Redesigning a nanobody against an archaeal KEOPS subunit

The target is a subunit of the archaeal KEOPS complex: MKVKEVKAVIELKVPCPEVVFSSINPEIREPPTDRYTGKLKKDKGKVTFEFKAKDLVAFRAAINAYIRWVRSICEIYDIYLKEGLK

The starting nanobody, numbered sequentially along its chain, is: QVQLQESGGGLVQPGGSLRLSCAASGFTISNAVMGWFRQAPGKEREFVAASLVGDGRTNYADSVKGRFTISTDNAKNTVYLQMNSLNSGDTAVYYCAAFIITGVGYRSLRPEKYWGQGTQVTVSS

In silico complex, binder last:
């Protein structure tokens, strides 16, 4: 018997919710596959992912991609903000 | 096409004030880090101030802290540098810069950097 559906709400406390949202929201609204759907919300100091996936493989792939994306965005913009200190 | 246009430079006496403007087009400044840099004759370009505009975070060079303030008007897509208590060490060409991420997905992120043409600030008696 296979897992038939995964629902998740993931809250990430981040220093840059606005640029995270603007960077990711266009893609999460039009995912490259029909095996998951997602929604992104922004609030002060955080972003919230709401996922619904057809199976565990799709869920793990989506989570892995989007969390790495958030990390990369925040790291790059932190460098931009501090670039002139070096 | 990204364009940055600085204005507001000029001649000012020591202790004076000046406000620089940078009008941006081709992108929304709230999606960027906007920065001010300066270059004096014979010196390397140096960081002055930056803002992660959408998230309201700022950073300043030690030499300008307390004297300079970066701010924005998102409706005009414009970033400002208010410069107070100017001294001769502040004489330079001031450049507006925009730092953006483009691309799709974490493996395709493309850091992009854009520069204005500069505006001269001269502090002399």

All the structures and outcomes here are computed predictions, and none has been checked in the lab.

What happens when the nanobody takes N31->L in CDR1 and V104->S in CDR3? The design ranks about the same, so the starting sequence remains the current lead. Position 31 hydrogen bonds to target Y77 through its backbone, which leucine can do as well as asparagine. Position 104 only grazes target E27 with either side chain.

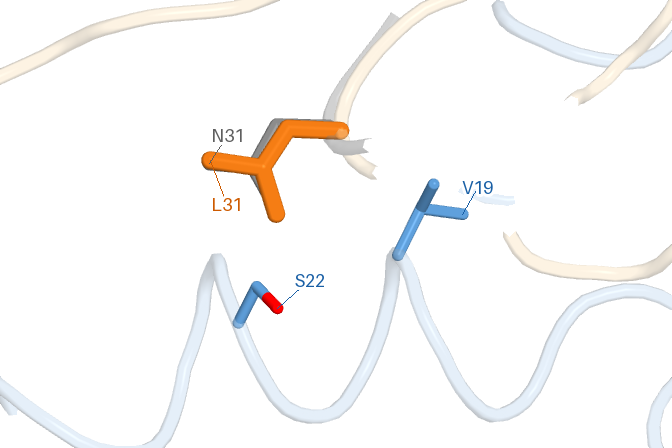
N31->L near target V19 and S22, with the old side chain in gray, the new one in orange and target residues in blue. Each close-up shows one of several predicted models, with close polar atoms joined by dashes; the discussion ignores those that don't recur across predictions.

How about G54->S in CDR2 with I101->S in CDR3? This pair ranks worse. S54 picks up a hydrogen bond to the backbone of target P15 and touches C16. But where I101 lies against target I73, I76 and Y77, serine lets go of both isoleucines and adds a hydrogen bond to Y80. The new polar contacts may not repay the lost packing.

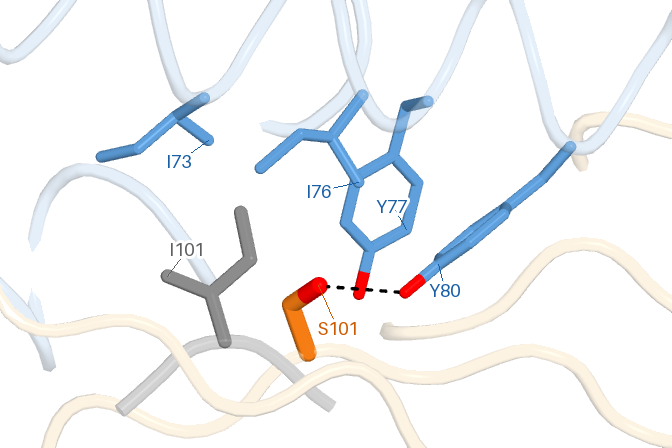
I101->S beside target I73, I76, Y77 and Y80.

What does a larger residue do there, with I101->F alongside T58->S in CDR2? The mutations are predicted to impair binding. Phenylalanine keeps the same target partners as isoleucine, position 58 still just brushes target L81, and CDR2 even gains some packing. The contacts do not explain the loss.

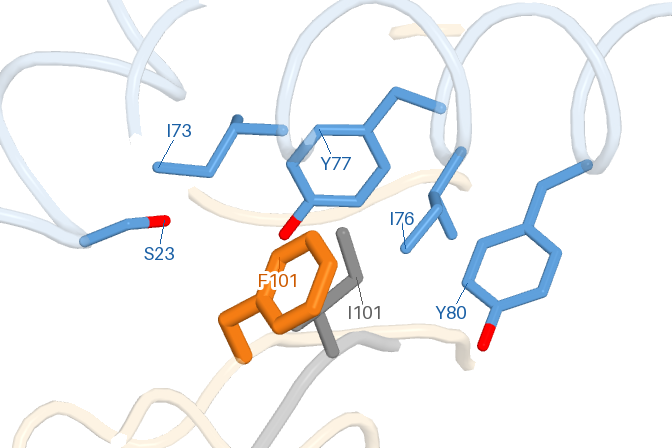
I101->F among target S23, I73, I76, Y77 and Y80.

And I101->T, paired with G105->S further along CDR3? The ranking is essentially unchanged, and the starting design stays. Like serine, T101 gives up target I73 and I76 and hydrogen bonds to Y80, while S105 hardly reaches target W69. Threonine branches at its beta carbon as isoleucine does, which may be why it is tolerated.

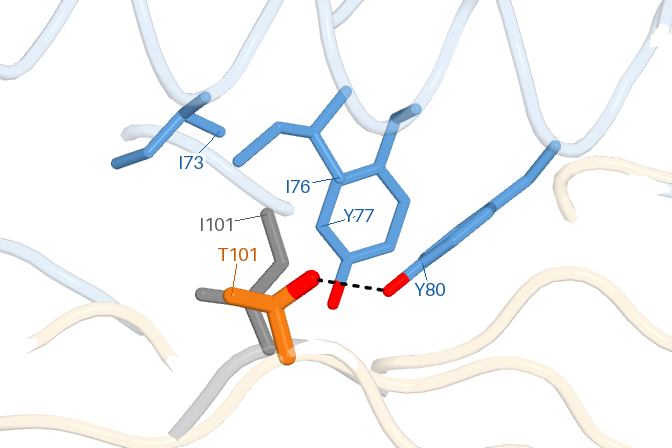
I101->T with target I73, I76, Y77 and Y80.

What if two CDR3 neighbours change together, G105->V and Y106->P? The modelled interface improves, and this becomes the current lead. Glycine made only glancing contact, whereas V105 packs against target S23, I24, E27 and W69 and forms a backbone-to-backbone hydrogen bond with S23. Binder G103 also bonds to that serine. P106 keeps the tyrosine's contact with target W69 but drops R68. Valine supplies nonpolar surface and proline may steady the loop, though this round cannot separate their effects.

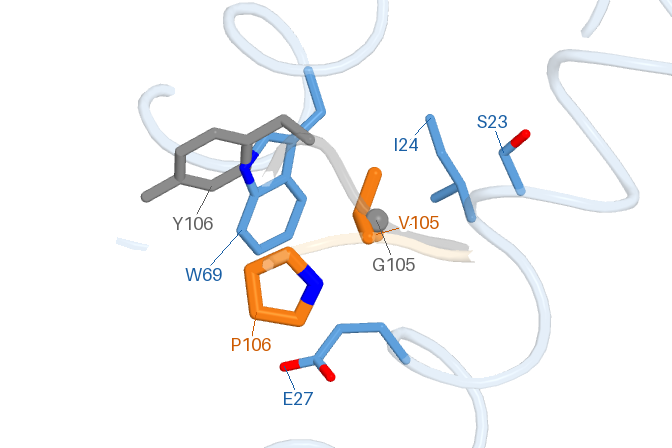
G105->V and Y106->P near target S23, I24, E27 and W69, with the old binder laid onto the new pose.

How does this lead respond to N31->F in CDR1 and F99->Y in CDR3? It ranks far worse. F31 keeps the backbone bond to target Y77 but trades E18 and V19 for S22. Y99 retains target Y80 and L85 and adds G84, yet the pose shifts, and the binder's framework residues F37 and F47 lose their hold on target L85 and G84. Either the new ring or the new hydroxyl could be hard to accommodate.

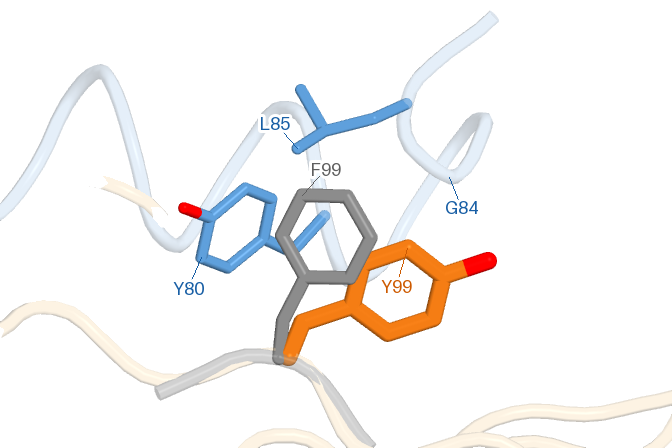
F99->Y by target Y80, G84 and L85, with the old binder superimposed on the new pose.

What comes of shrinking two CDR3 residues, with F99->L and I101->S? The modelled interface deteriorates sharply. In the current lead, F99 covers target Y80 and L85, and I101 covers target V19, I73, I76 and Y77. The variant cannot be placed reliably on the target, so lost hydrophobic packing is only a plausible guess at the cause.

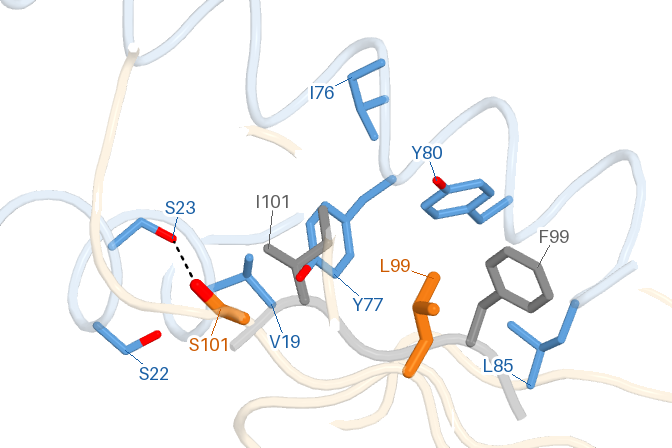
F99->L and I101->S with target V19, S22, S23, I76, Y77, Y80 and L85.

Do S30->T in CDR1 and L109->S in CDR3 make a difference? They are predicted to destabilize the complex severely. Beforehand, S30 merely skims target P15 and C16, and L109 skims target S23 and I73. Afterwards no trustworthy pose emerges. Such light contacts do not account for so large an effect, although the leucine might help support its own loop.

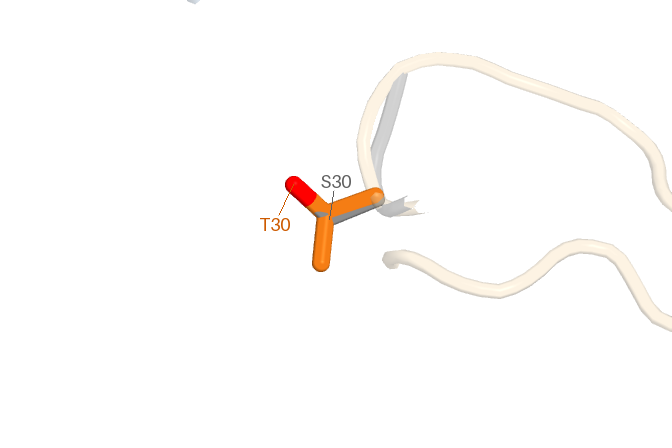
S30->T, with the variant laid onto the earlier pose and no target residue close enough to draw.

What about V33->I in CDR1 with A50->G in CDR2? The result ranks worse. V33 rests on target Y77 and L85, and isoleucine extends that to Y80 and L81, while position 50 stays at the fringe of target L81. Touching more residues need not mean a better fit: the extra carbon may crowd the site, or glycine may loosen the binder's strand.

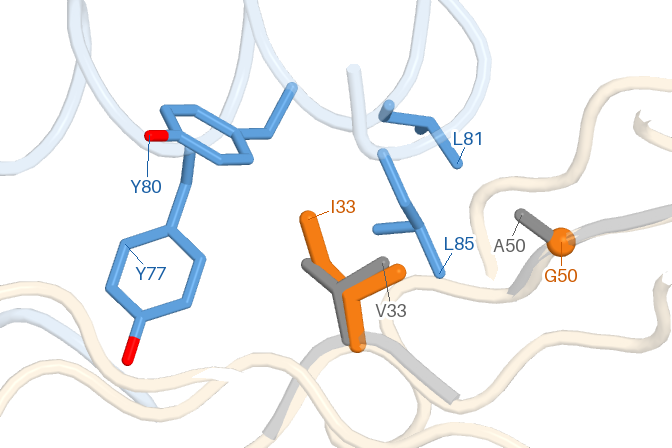
V33->I and A50->G near target Y77, Y80, L81 and L85, with the old binder laid onto the new pose.

How do S30->W in CDR1 and V105->T in CDR3 fare? They are predicted to impair binding greatly. W30 gains packing and a hydrogen bond with target E18. T105, however, loses the backbone bond to target S23 and valine's packing, leaving only faint contact with target E27 and W69. Threonine is nearly valine's shape with a hydroxyl in place of a methyl, which suggests that this spot prefers a nonpolar group.

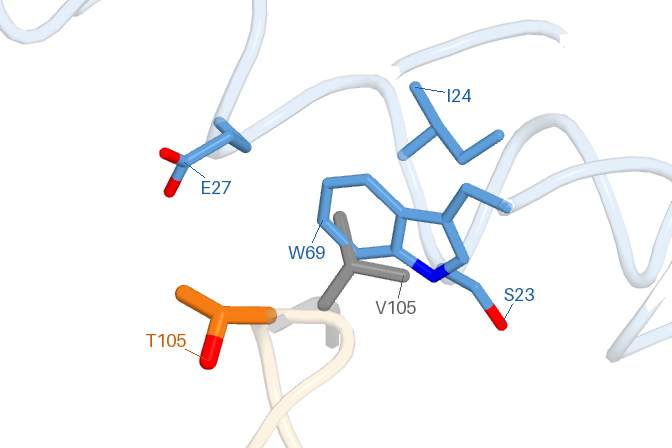
V105->T beside target S23, I24, E27 and W69.

What if CDR3 takes two valines, F99->V and I101->V? The design ranks far better and becomes the current lead, with V105 and P106 carried along. V99 still meets target Y80 and L85. V101 gives up target I73 but keeps V19, I76 and Y77, including the backbone bond to Y77. Binder V33 now reaches target Y80, and binder R57 reaches target L81, although binder K113 loses a bond to target K86. Compact nonpolar side chains may let the surfaces settle together, but the credit belongs to the pair.

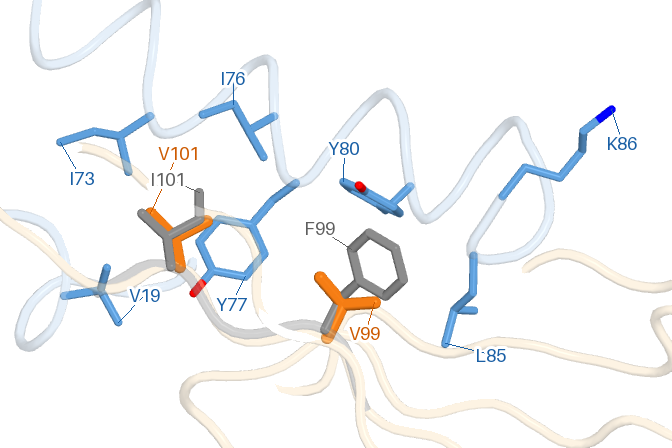
F99->V and I101->V among target V19, I73, I76, Y77, Y80, L85 and K86.

And two leucines in the same loop, V104->L and P111->L? The modelled interface deteriorates. Position 104 moves from target S23 to I24, E27 and W69, and position 111 leaves target Y80 for I76. The whole pose shifts, separating binder V33 from target L85 and binder L52 from target P15. Added bulk or the loss of proline's rigidity could be responsible.

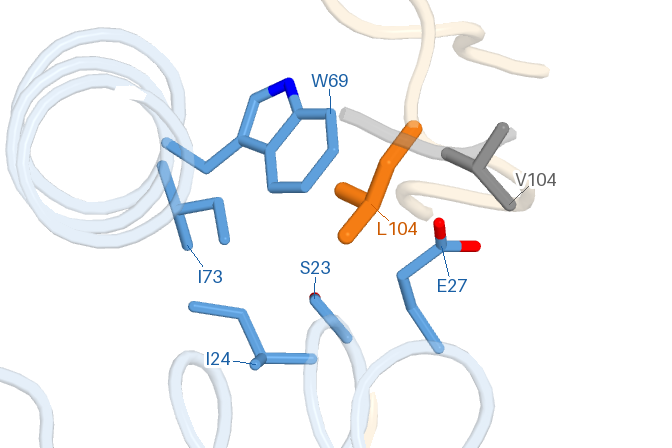
V104->L near target S23, I24, E27, W69 and I73, with the old binder overlaid on the new pose.

Where do V101->W and G103->S, both in CDR3, leave the design? It ranks far worse. Despite its size, tryptophan loses target V19 while holding I76 and Y77. Binder positions 103 and 105 both lose their backbone bonds to target S23, and V105 comes off target I24. The large ring may displace the loop, or the loop may need glycine's flexibility.

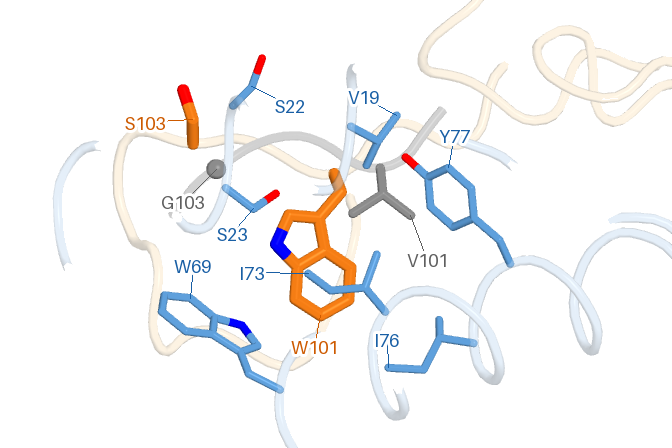
V101->W and G103->S with target V19, S22, S23, W69, I73, I76 and Y77.

What is the effect of A32->F in CDR1 with S51->T in CDR2? Together they are predicted to destabilize the complex substantially. Where alanine had little contact, F32 lies against target V19 and Y77, but its neighbour N31 loses both its packing on V19 and its backbone bond to Y77. Position 51 remains marginal to target L81. The ring seems to win its contacts at its neighbour's expense.

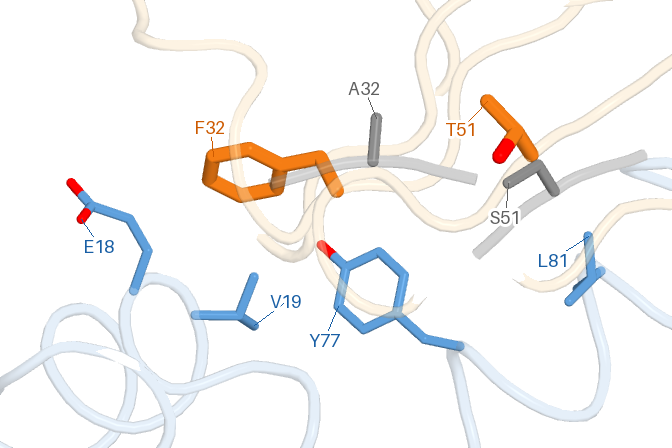
A32->F and S51->T near target E18, V19, Y77 and L81.

How does CDR3 handle I100->L and L109->R? The modelled interface deteriorates badly. Position 100 scarcely meets target Y77 in either form. L109 sits on target I73 in the current lead, whereas arginine packs and hydrogen bonds with target S72, and contacts in the other two loops rearrange. Taken with the earlier serine, this hints that position 109 should stay hydrophobic.

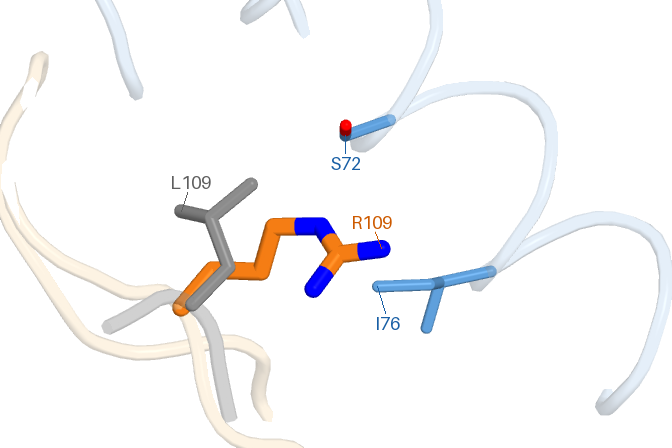
L109->R by target S72 and I76, with the old binder laid onto the new pose.

What do S30->I and V33->L bring to CDR1? They are predicted to impair binding. Position 30 stays on the outskirts of target P15 and C16. L33 adds target L81 to valine's partners Y77, Y80 and L85, but binder L52 loses that same L81. As with isoleucine, a larger residue at 33 may crowd the site.

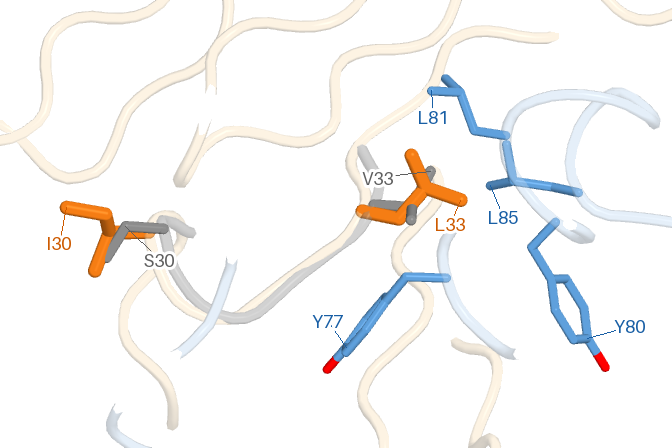
S30->I and V33->L, shown with target Y77, Y80, L81 and L85.

What about going smaller, with V33->A plus D55->T in CDR2? This round ranks far worse. Position 55 keeps its contact with target P15, but alanine loses target Y80 and only grazes Y77 and L85. An underfilled hydrophobic patch is a likely reason, though removing the aspartate's charge could also matter.

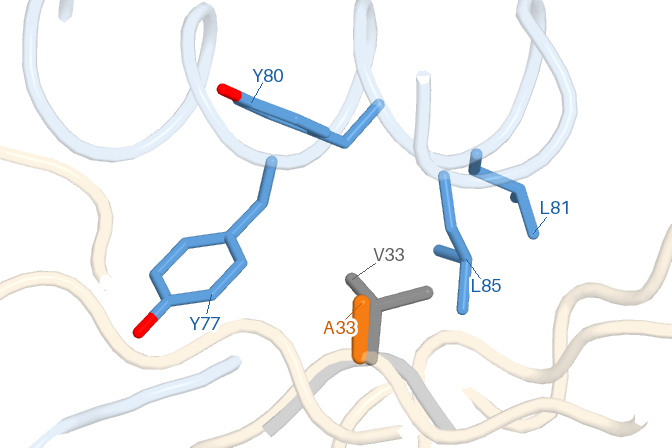
V33->A beside target Y77, Y80, L81 and L85.

The best design overall carries F99->V, I101->V, G105->V and Y106->P. It ranks far better than the start, and its interface is predicted with confidence.

Its sequence is: QVQLQESGGGLVQPGGSLRLSCAASGFTISNAVMGWFRQAPGKEREFVAASLVGDGRTNYADSVKGRFTISTDNAKNTVYLQMNSLNSGDTAVYYCAAVIVTGVVPRSLRPEKYWGQGTQVTVSS

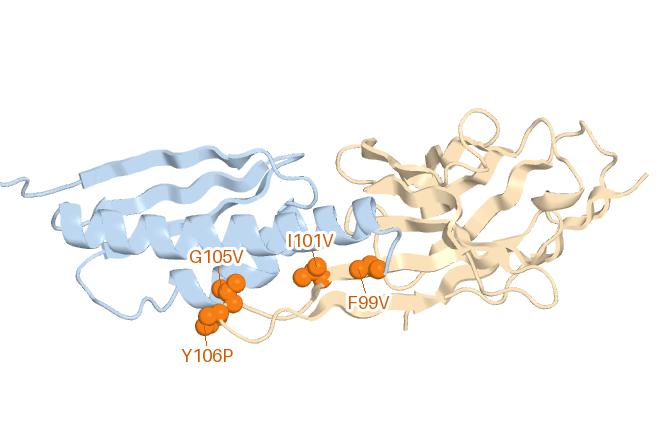
The whole final complex, with the target in pale blue, the binder in pale orange and the side chains that differ from the start as orange spheres.

Against this target, the predictions favor compact nonpolar side chains along the helix bearing I73, I76, Y77, Y80 and L81, and on nearby L85. Valines at binder positions 33, 99 and 101 fill that role, supported by L52, L109 and P111, with framework F37 and F47 against the target's tail. Polar contacts complete the patch: the backbones of binder N31 and V101 bond to target Y77, binder R57 forms a salt bridge with target D78, and binder N59 bonds to the target backbone at L81 and K82. At a second patch, around target S23, I24, E27 and W69, the models favor a binder loop with glycine at 103, valine at 105 and proline at 106, with its backbone bonded to S23.

Since every mutation came with a partner, the warnings for single positions are inferences. The predictions argue against enlarging or shrinking binder V33, placing serine or an aromatic ring at 101, adding bulk at 32, and swapping V105 or L109 for a polar residue. They favor side chains that fit while preserving their neighbours' contacts over larger ones that simply touch more of the target.